# Reshaping a nanobody against protein-L-isoaspartate O-methyltransferase

The target was protein-L-isoaspartate O-methyltransferase from Methanocella arvoryzae: MDRVPREEFVPEDVRPDAYYDTPLPIGHNQTISAPSMVAIMCQALDIREGNKVLEIGTGLGYHAAVMAVLAGASGVVYTVERIPELADMARSVLSRLGFDNVKVFLRDGTEGLPDFAPYDRISVAAAAPDVPQPLVDQLKDPGRLVIPVGRYFQQLMLVEKKGGQIITTDKGGVAFVPLLGKYGFKGY

The starting binder was a 123-residue nanobody (VHH): QLQLQESGPGLVKPSETLSLTCTVSGGSSSIRYGIWGWIRQPPGKGLEWIGHILAGEYTNYNPSLENRVTISVDTSKNQFSLKLSSVTAADTAVYYCARLPQGNPGNDGGPVRGQGTLVTVSS

Modelled complex:
């Protein structure tokens, strides 16, 4: 997305290479996904203006900012981060850049964010052993959820809720860090 | 352009440890970025993913090899390495180091990879 300055969402020493189409380190055993992966996930979600979006795994907030642009001024992105230092940095960057429709919460993201449920779209930026049931429960009908699933061999899964039915599509192999938490992995 | 070069012994005795190093050079090539991995091709078989390290932060291994494999990095030399312990003849293969895509990281589709080095396990 041209409207989201990716260099602002990476550590200072990484900024010269911010636009390489590759995951980049952000510390705390976390990464920012490649721009192409962010695009693939956003395209699968089909985010529409006015959507209420939940993100699990804020990192430094780049992906959340991209989704906020897609959701527009009438939309909102709620994003959940379990690591306090990353959550604080994300808030700072997002506020400084004027992404007022992105709200950062410090929580175990595998439980979702019931406070503002249900959501039109849910995006998970780390791999889980299965789709966490709380996220499916918090997804609107109709709604879309995208999540990497698996420990060793990970598949990007698109989960759609439509007419009371859940349809799951395998979007191909991927490489993400593990999602830690109650409905995720217990450790690395 | 980004270049990767495998180095290490071409012959390893059974029960010993296979040890390879990948030197990354050219372009804006830092092993702190991206996904760096090892894949192998046993004689007459397809490519097999061994494991990778994601942006220097997270290491992921093929579960069939997990208890014998270690991938490590040396950021000061821009190198990453493979150690495979307790080898048998089944570990004879062409070993490649590679920069893997975030989508389909174990796919044979054409990652940026080295020329490959044959490692033979034989007494």

Residues are numbered sequentially along each chain, without an antibody numbering scheme. All structures and effects on binding were computed, and none was measured.

The site consisted largely of loops. The binder's CDR1 lay along target residues D13 to P25, while CDR2 reached target N29 and F176 to P178. Framework residues met target Y152 and F153, and CDR3 approached target S33, M37 and G173 to A175. Each candidate was compared with the baseline, meaning the best design up to that point.

## CDR3 and the target segment around G173

The first candidate, P105V/G106Y, was computed to bind far more weakly than the start. Neither original residue had a steady target contact, and the variant could not be placed reliably, so the contacts offered no explanation. The starting design remained the baseline.

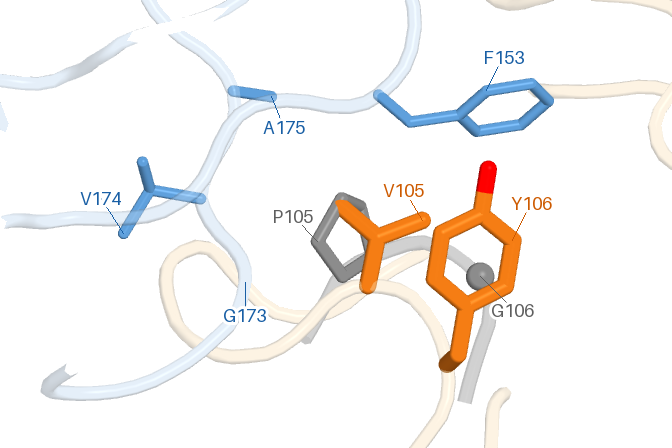
P105V/G106Y near target F153, G173, V174 and A175, with old side chains in gray, new ones in orange and target residues in blue. In every panel, a dashed line is a polar contact in that particular model; the text counts only contacts that most of the models share.

With I35V/G103Y in place, predicted binding rose. Binder G103 had only grazed the target, whereas the tyrosine lay against target M37, I40, K171, G172 and V174 and hydrogen-bonded to the K171 backbone. Shortening binder I35 to valine reduced its packing with target P23 to a light touch. The new ring's coverage of a largely nonpolar patch was the likelier source of the gain, although neither change was tested alone. Both were carried forward.

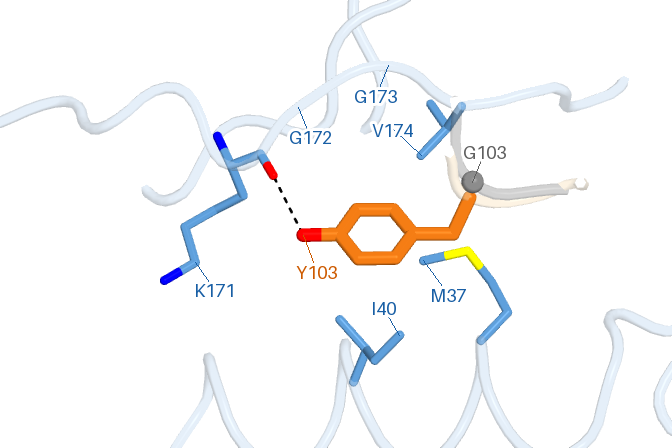
G103Y beside target M37, I40 and K171 to V174.

For the binder carrying P105V, modelled association was strongly disfavored relative to the new baseline. The proline had brushed target K171 to G173, and no dependable pose emerged with valine. Proline restricts the backbone, so replacing it without a compensating contact may have unsettled the loop. The change was dropped.

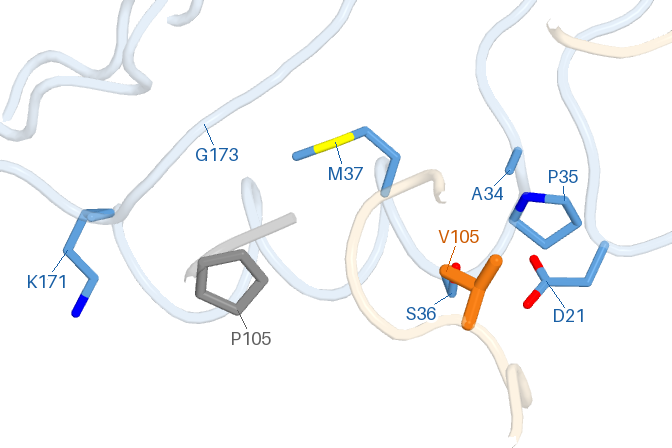
P105V, laid onto the earlier design's pose, with target residues including M37, K171 and G173.

R99P/N104D was computed to leave binding about the same and was not kept. Binder R99 had lightly touched target T22, and proline made no steady contact. Binder position 104 kept its hydrogen bond to target G173, which joined backbone to backbone and so did not require the asparagine side chain.

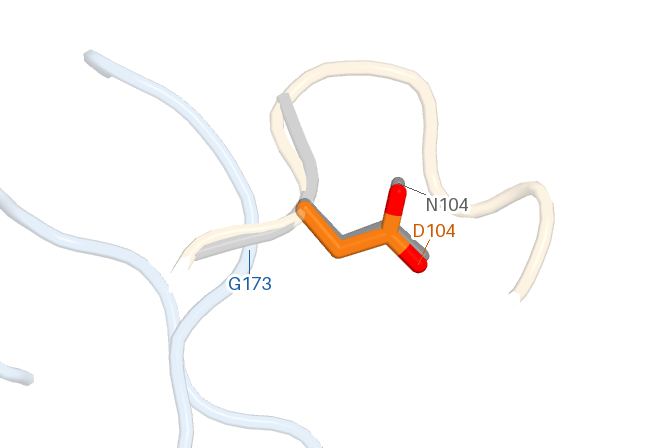
N104D next to target G173.

With N104G in place, predicted binding fell sharply, and the baseline stood. Glycine could in principle have made the same backbone bond to target G173, yet the candidate had no convincing placement. Its extra flexibility may have made the bonding conformation harder to hold than it was with asparagine or aspartate.

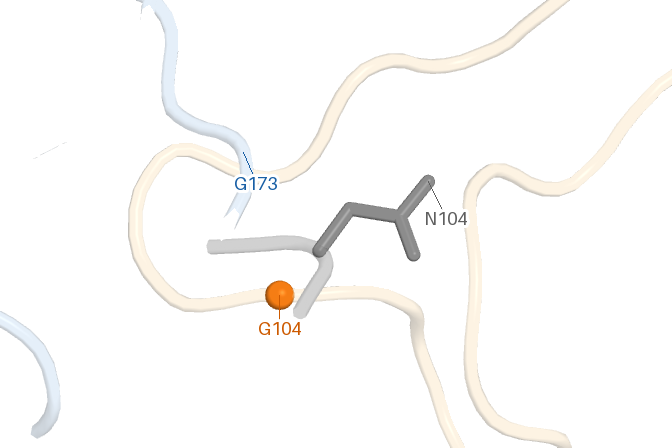
N104G next to target G173.

For the binder carrying P105V/G106Y, now on top of I35V/G103Y, predicted association was favored over the baseline. Where proline had made only glancing contact, V105 packed against target G173 and V174 and formed a backbone hydrogen bond with G173. Binder position 106, previously without a steady partner, now set a ring against target F153 and G173 and hydrogen-bonded to the Q154 backbone.

Other contacts shifted too. Binder V35, H52 and Y58 gained contacts with target P23, A175 and N29, respectively, while binder Y33, L54 and A55 lost packing with target Y20, T31 and P23. Both changes were kept. The same pair had fared badly in the starting design, so its value depended on the background, perhaps because binder Y103 held the loop where the new side chains could reach the target.

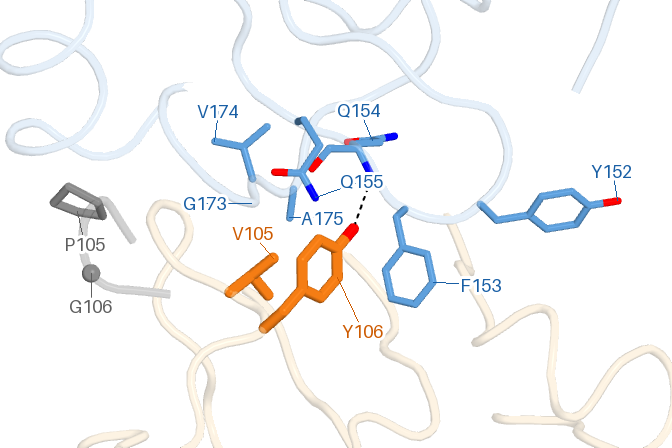
P105V/G106Y, with the old binder laid onto the new pose, near target Y152 to Q155 and G173 to A175.

## CDR2, CDR1 and the patch around target M37

Y58S was computed to weaken binding and was set aside. The tyrosine had spanned target N29, V177, P178 and Y188, with a hydrogen bond to the N29 backbone, whereas serine reached only V177. Binder E57 picked up packing with target N29, and binder V35 lost its packing with target P23. The small polar side chain apparently left too much of this surface uncovered.

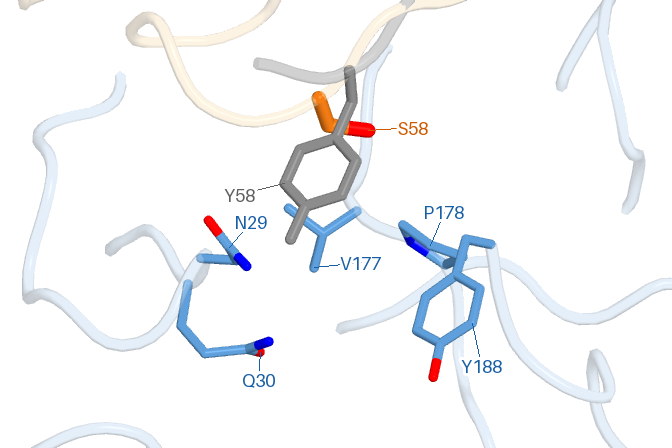
Y58S among target N29, Q30, V177, P178 and Y188.

With S28L/Y103M in place, predicted binding dropped steeply, and neither change was kept. Binder S28 had rested on target Y20, and binder Y103 on target M37, I40, K171 and V174. The candidate gave no trustworthy pose. Flexible methionine may have been a poor substitute for a flat ring, or leucine may have crowded target Y20, but the two effects could not be separated.

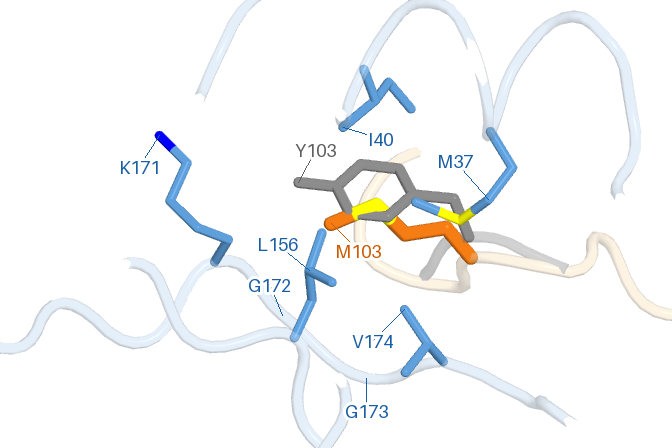
Y103M with target residues including M37, I40, K171 and V174.

For the binder carrying E57R/Y61N, modelled association was heavily disfavored, leaving the baseline unchanged. Binder E57 and Y61 had only skimmed target N29 and Y152, respectively, and the variant could not be positioned with confidence. Such faint contacts did not explain the loss, which might have come from the charge reversal or from removing a ring that supported the nanobody itself.

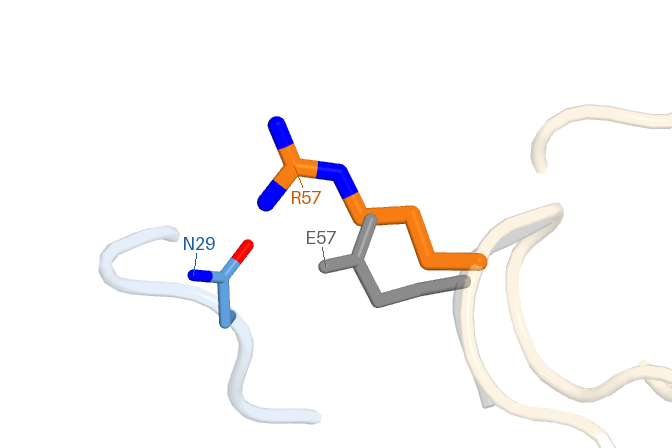
E57R, laid onto the earlier design's pose, near target N29.

## The far end of CDR3 and the CDR1 edge

P111A was computed to bind more tightly and joined the baseline. Neither proline nor alanine made steady contact with the target. An effect on the shape of CDR3 was possible, but the contacts did not account for the gain.

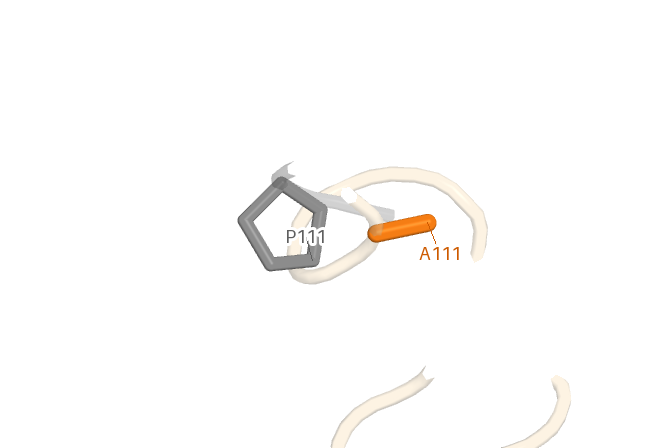
P111A, with no target residue close enough to be drawn.

With S30N/Y33A in place, predicted binding stayed about level, and the pair was not adopted. Binder Y33 had hydrogen-bonded to target D17 and packed against D17, L24 and P25, while alanine merely brushed target T22 to P25. Binder position 30 went from no steady contact to a faint one with target D17. Either the tyrosine contributed less than its contacts suggested, or the asparagine offset its loss.

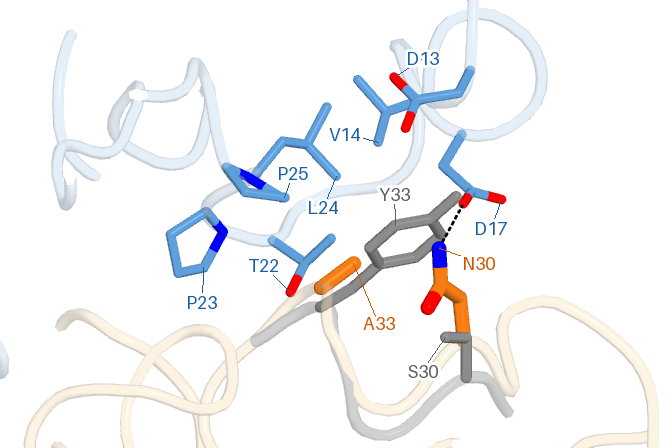
S30N/Y33A near target D13, V14, D17 and T22 to P25.

For the binder carrying D108L, predicted association was favored, and the change was carried forward. Neither side chain had a steady target partner. Elsewhere, binder V35 and H52 lost packing with target P23 and A175, respectively, and binder E66 lost its hydrogen bond to target Y152. These losses did not explain an improvement, so any benefit from exchanging a charge for a nonpolar group was probably indirect.

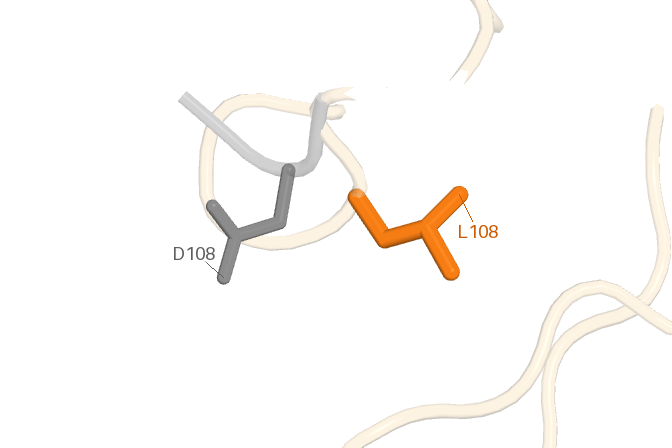
D108L, with no target residue near enough to be shown.

## The aromatic contacts of CDR3 and CDR2

A55S/Y103F was computed to leave binding essentially unaltered and was not retained. Phenylalanine preserved the packing with target M37, I40, K171 and V174 but lost the hydrogen bond to the K171 backbone. Binder position 55 remained marginal, grazing target P23 as well as T31. The result suggested that the ring at binder position 103 mattered more than its hydroxyl.

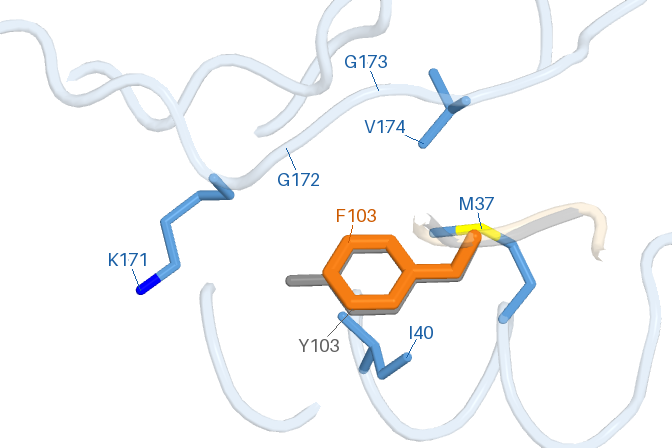
Y103F against target M37, I40 and K171 to V174.

With Y103F/N104R in place, predicted binding again held roughly steady, so the baseline stayed. Phenylalanine packed as before without the tyrosine's hydrogen bond, and arginine maintained the backbone bond to target G173. Binder position 104 had thus accommodated neutral, acidic and basic side chains, consistent with a backbone role that glycine served poorly.

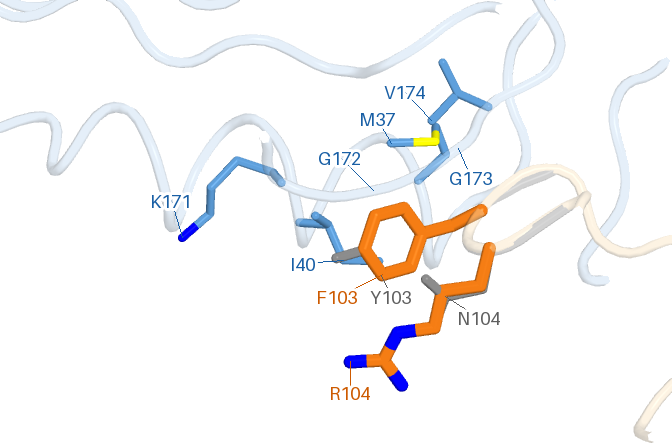
Y103F/N104R beside target M37, I40 and K171 to V174.

For the binder carrying Y58F, modelled association was on par with the baseline, which kept its tyrosine. Phenylalanine still covered target N29, V177 and P178, but gave up the N29 hydrogen bond and the packing with target Y188. Set beside the weaker serine variant, this pointed to the ring as the useful part of the side chain.

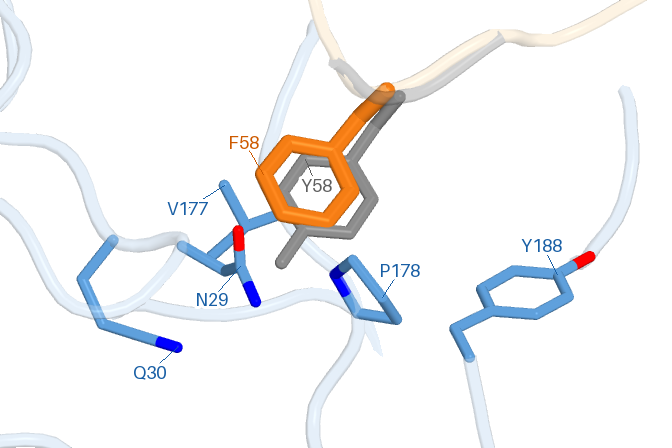
Y58F among target N29, Q30, V177, P178 and Y188.

Y106G was computed to bind far more weakly and was discarded. The tyrosine's packing with target F153 and G173 and its hydrogen bond to the Q154 backbone gave way to a slight touch on F153. Binder V105 gained packing with target F153, while binder P63 lost it. This reversal isolated binder Y106 as a major contributor when valine occupied position 105, in keeping with the poor showing of P105V alone.

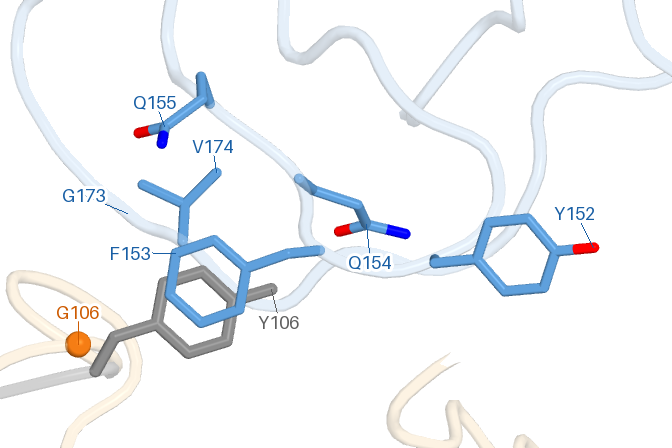
Y106G near target Y152 to Q155, G173 and V174.

## The interface as a whole

The best design carried I35V/G103Y/P105V/G106Y/D108L/P111A. It was predicted to bind far better than the start, with a confidently modelled interface.

Its sequence was: QLQLQESGPGLVKPSETLSLTCTVSGGSSSIRYGVWGWIRQPPGKGLEWIGHILAGEYTNYNPSLENRVTISVDTSKNQFSLKLSSVTAADTAVYYCARLPQYNVYNLGGAVRGQGTLVTVSS

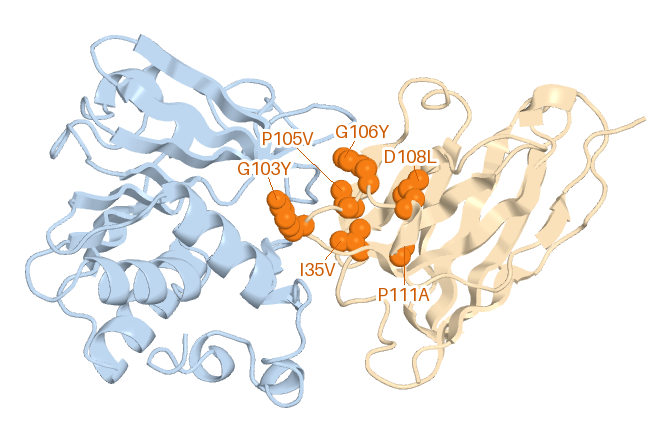
The whole final complex, with the target in pale blue, the binder in pale orange and side chains that differ from the start as orange spheres.

The predictions favored aromatic side chains at three binder positions: 103 against target M37, I40 and V174, 106 against target F153, and 58 against target V177 and P178. Phenylalanine served about as well as tyrosine at 58 and 103, while tyrosine was the only ring tried at 106. Between the CDR3 rings, binder positions 104 and 105 held target G173 through backbone hydrogen bonds, with valine at 105 favored only when both rings were present. Leucine at binder position 108 and alanine at 111 helped without steady target contact.

Several other contacts persisted but were never tested. Binder Q102 hydrogen-bonded to target S33, A34 and A175, binder R32 formed a salt bridge with target D13, and the binder G34 backbone bonded to target T22 and P23.

The predictions disfavored glycine at binder position 104, glycine at 106 next to V105, serine at 58, and the pairs S28L/Y103M and E57R/Y61N. Overall, they favored a CDR3 whose backbone paired with target G173, flanked by rings covering the nonpolar surface on either side.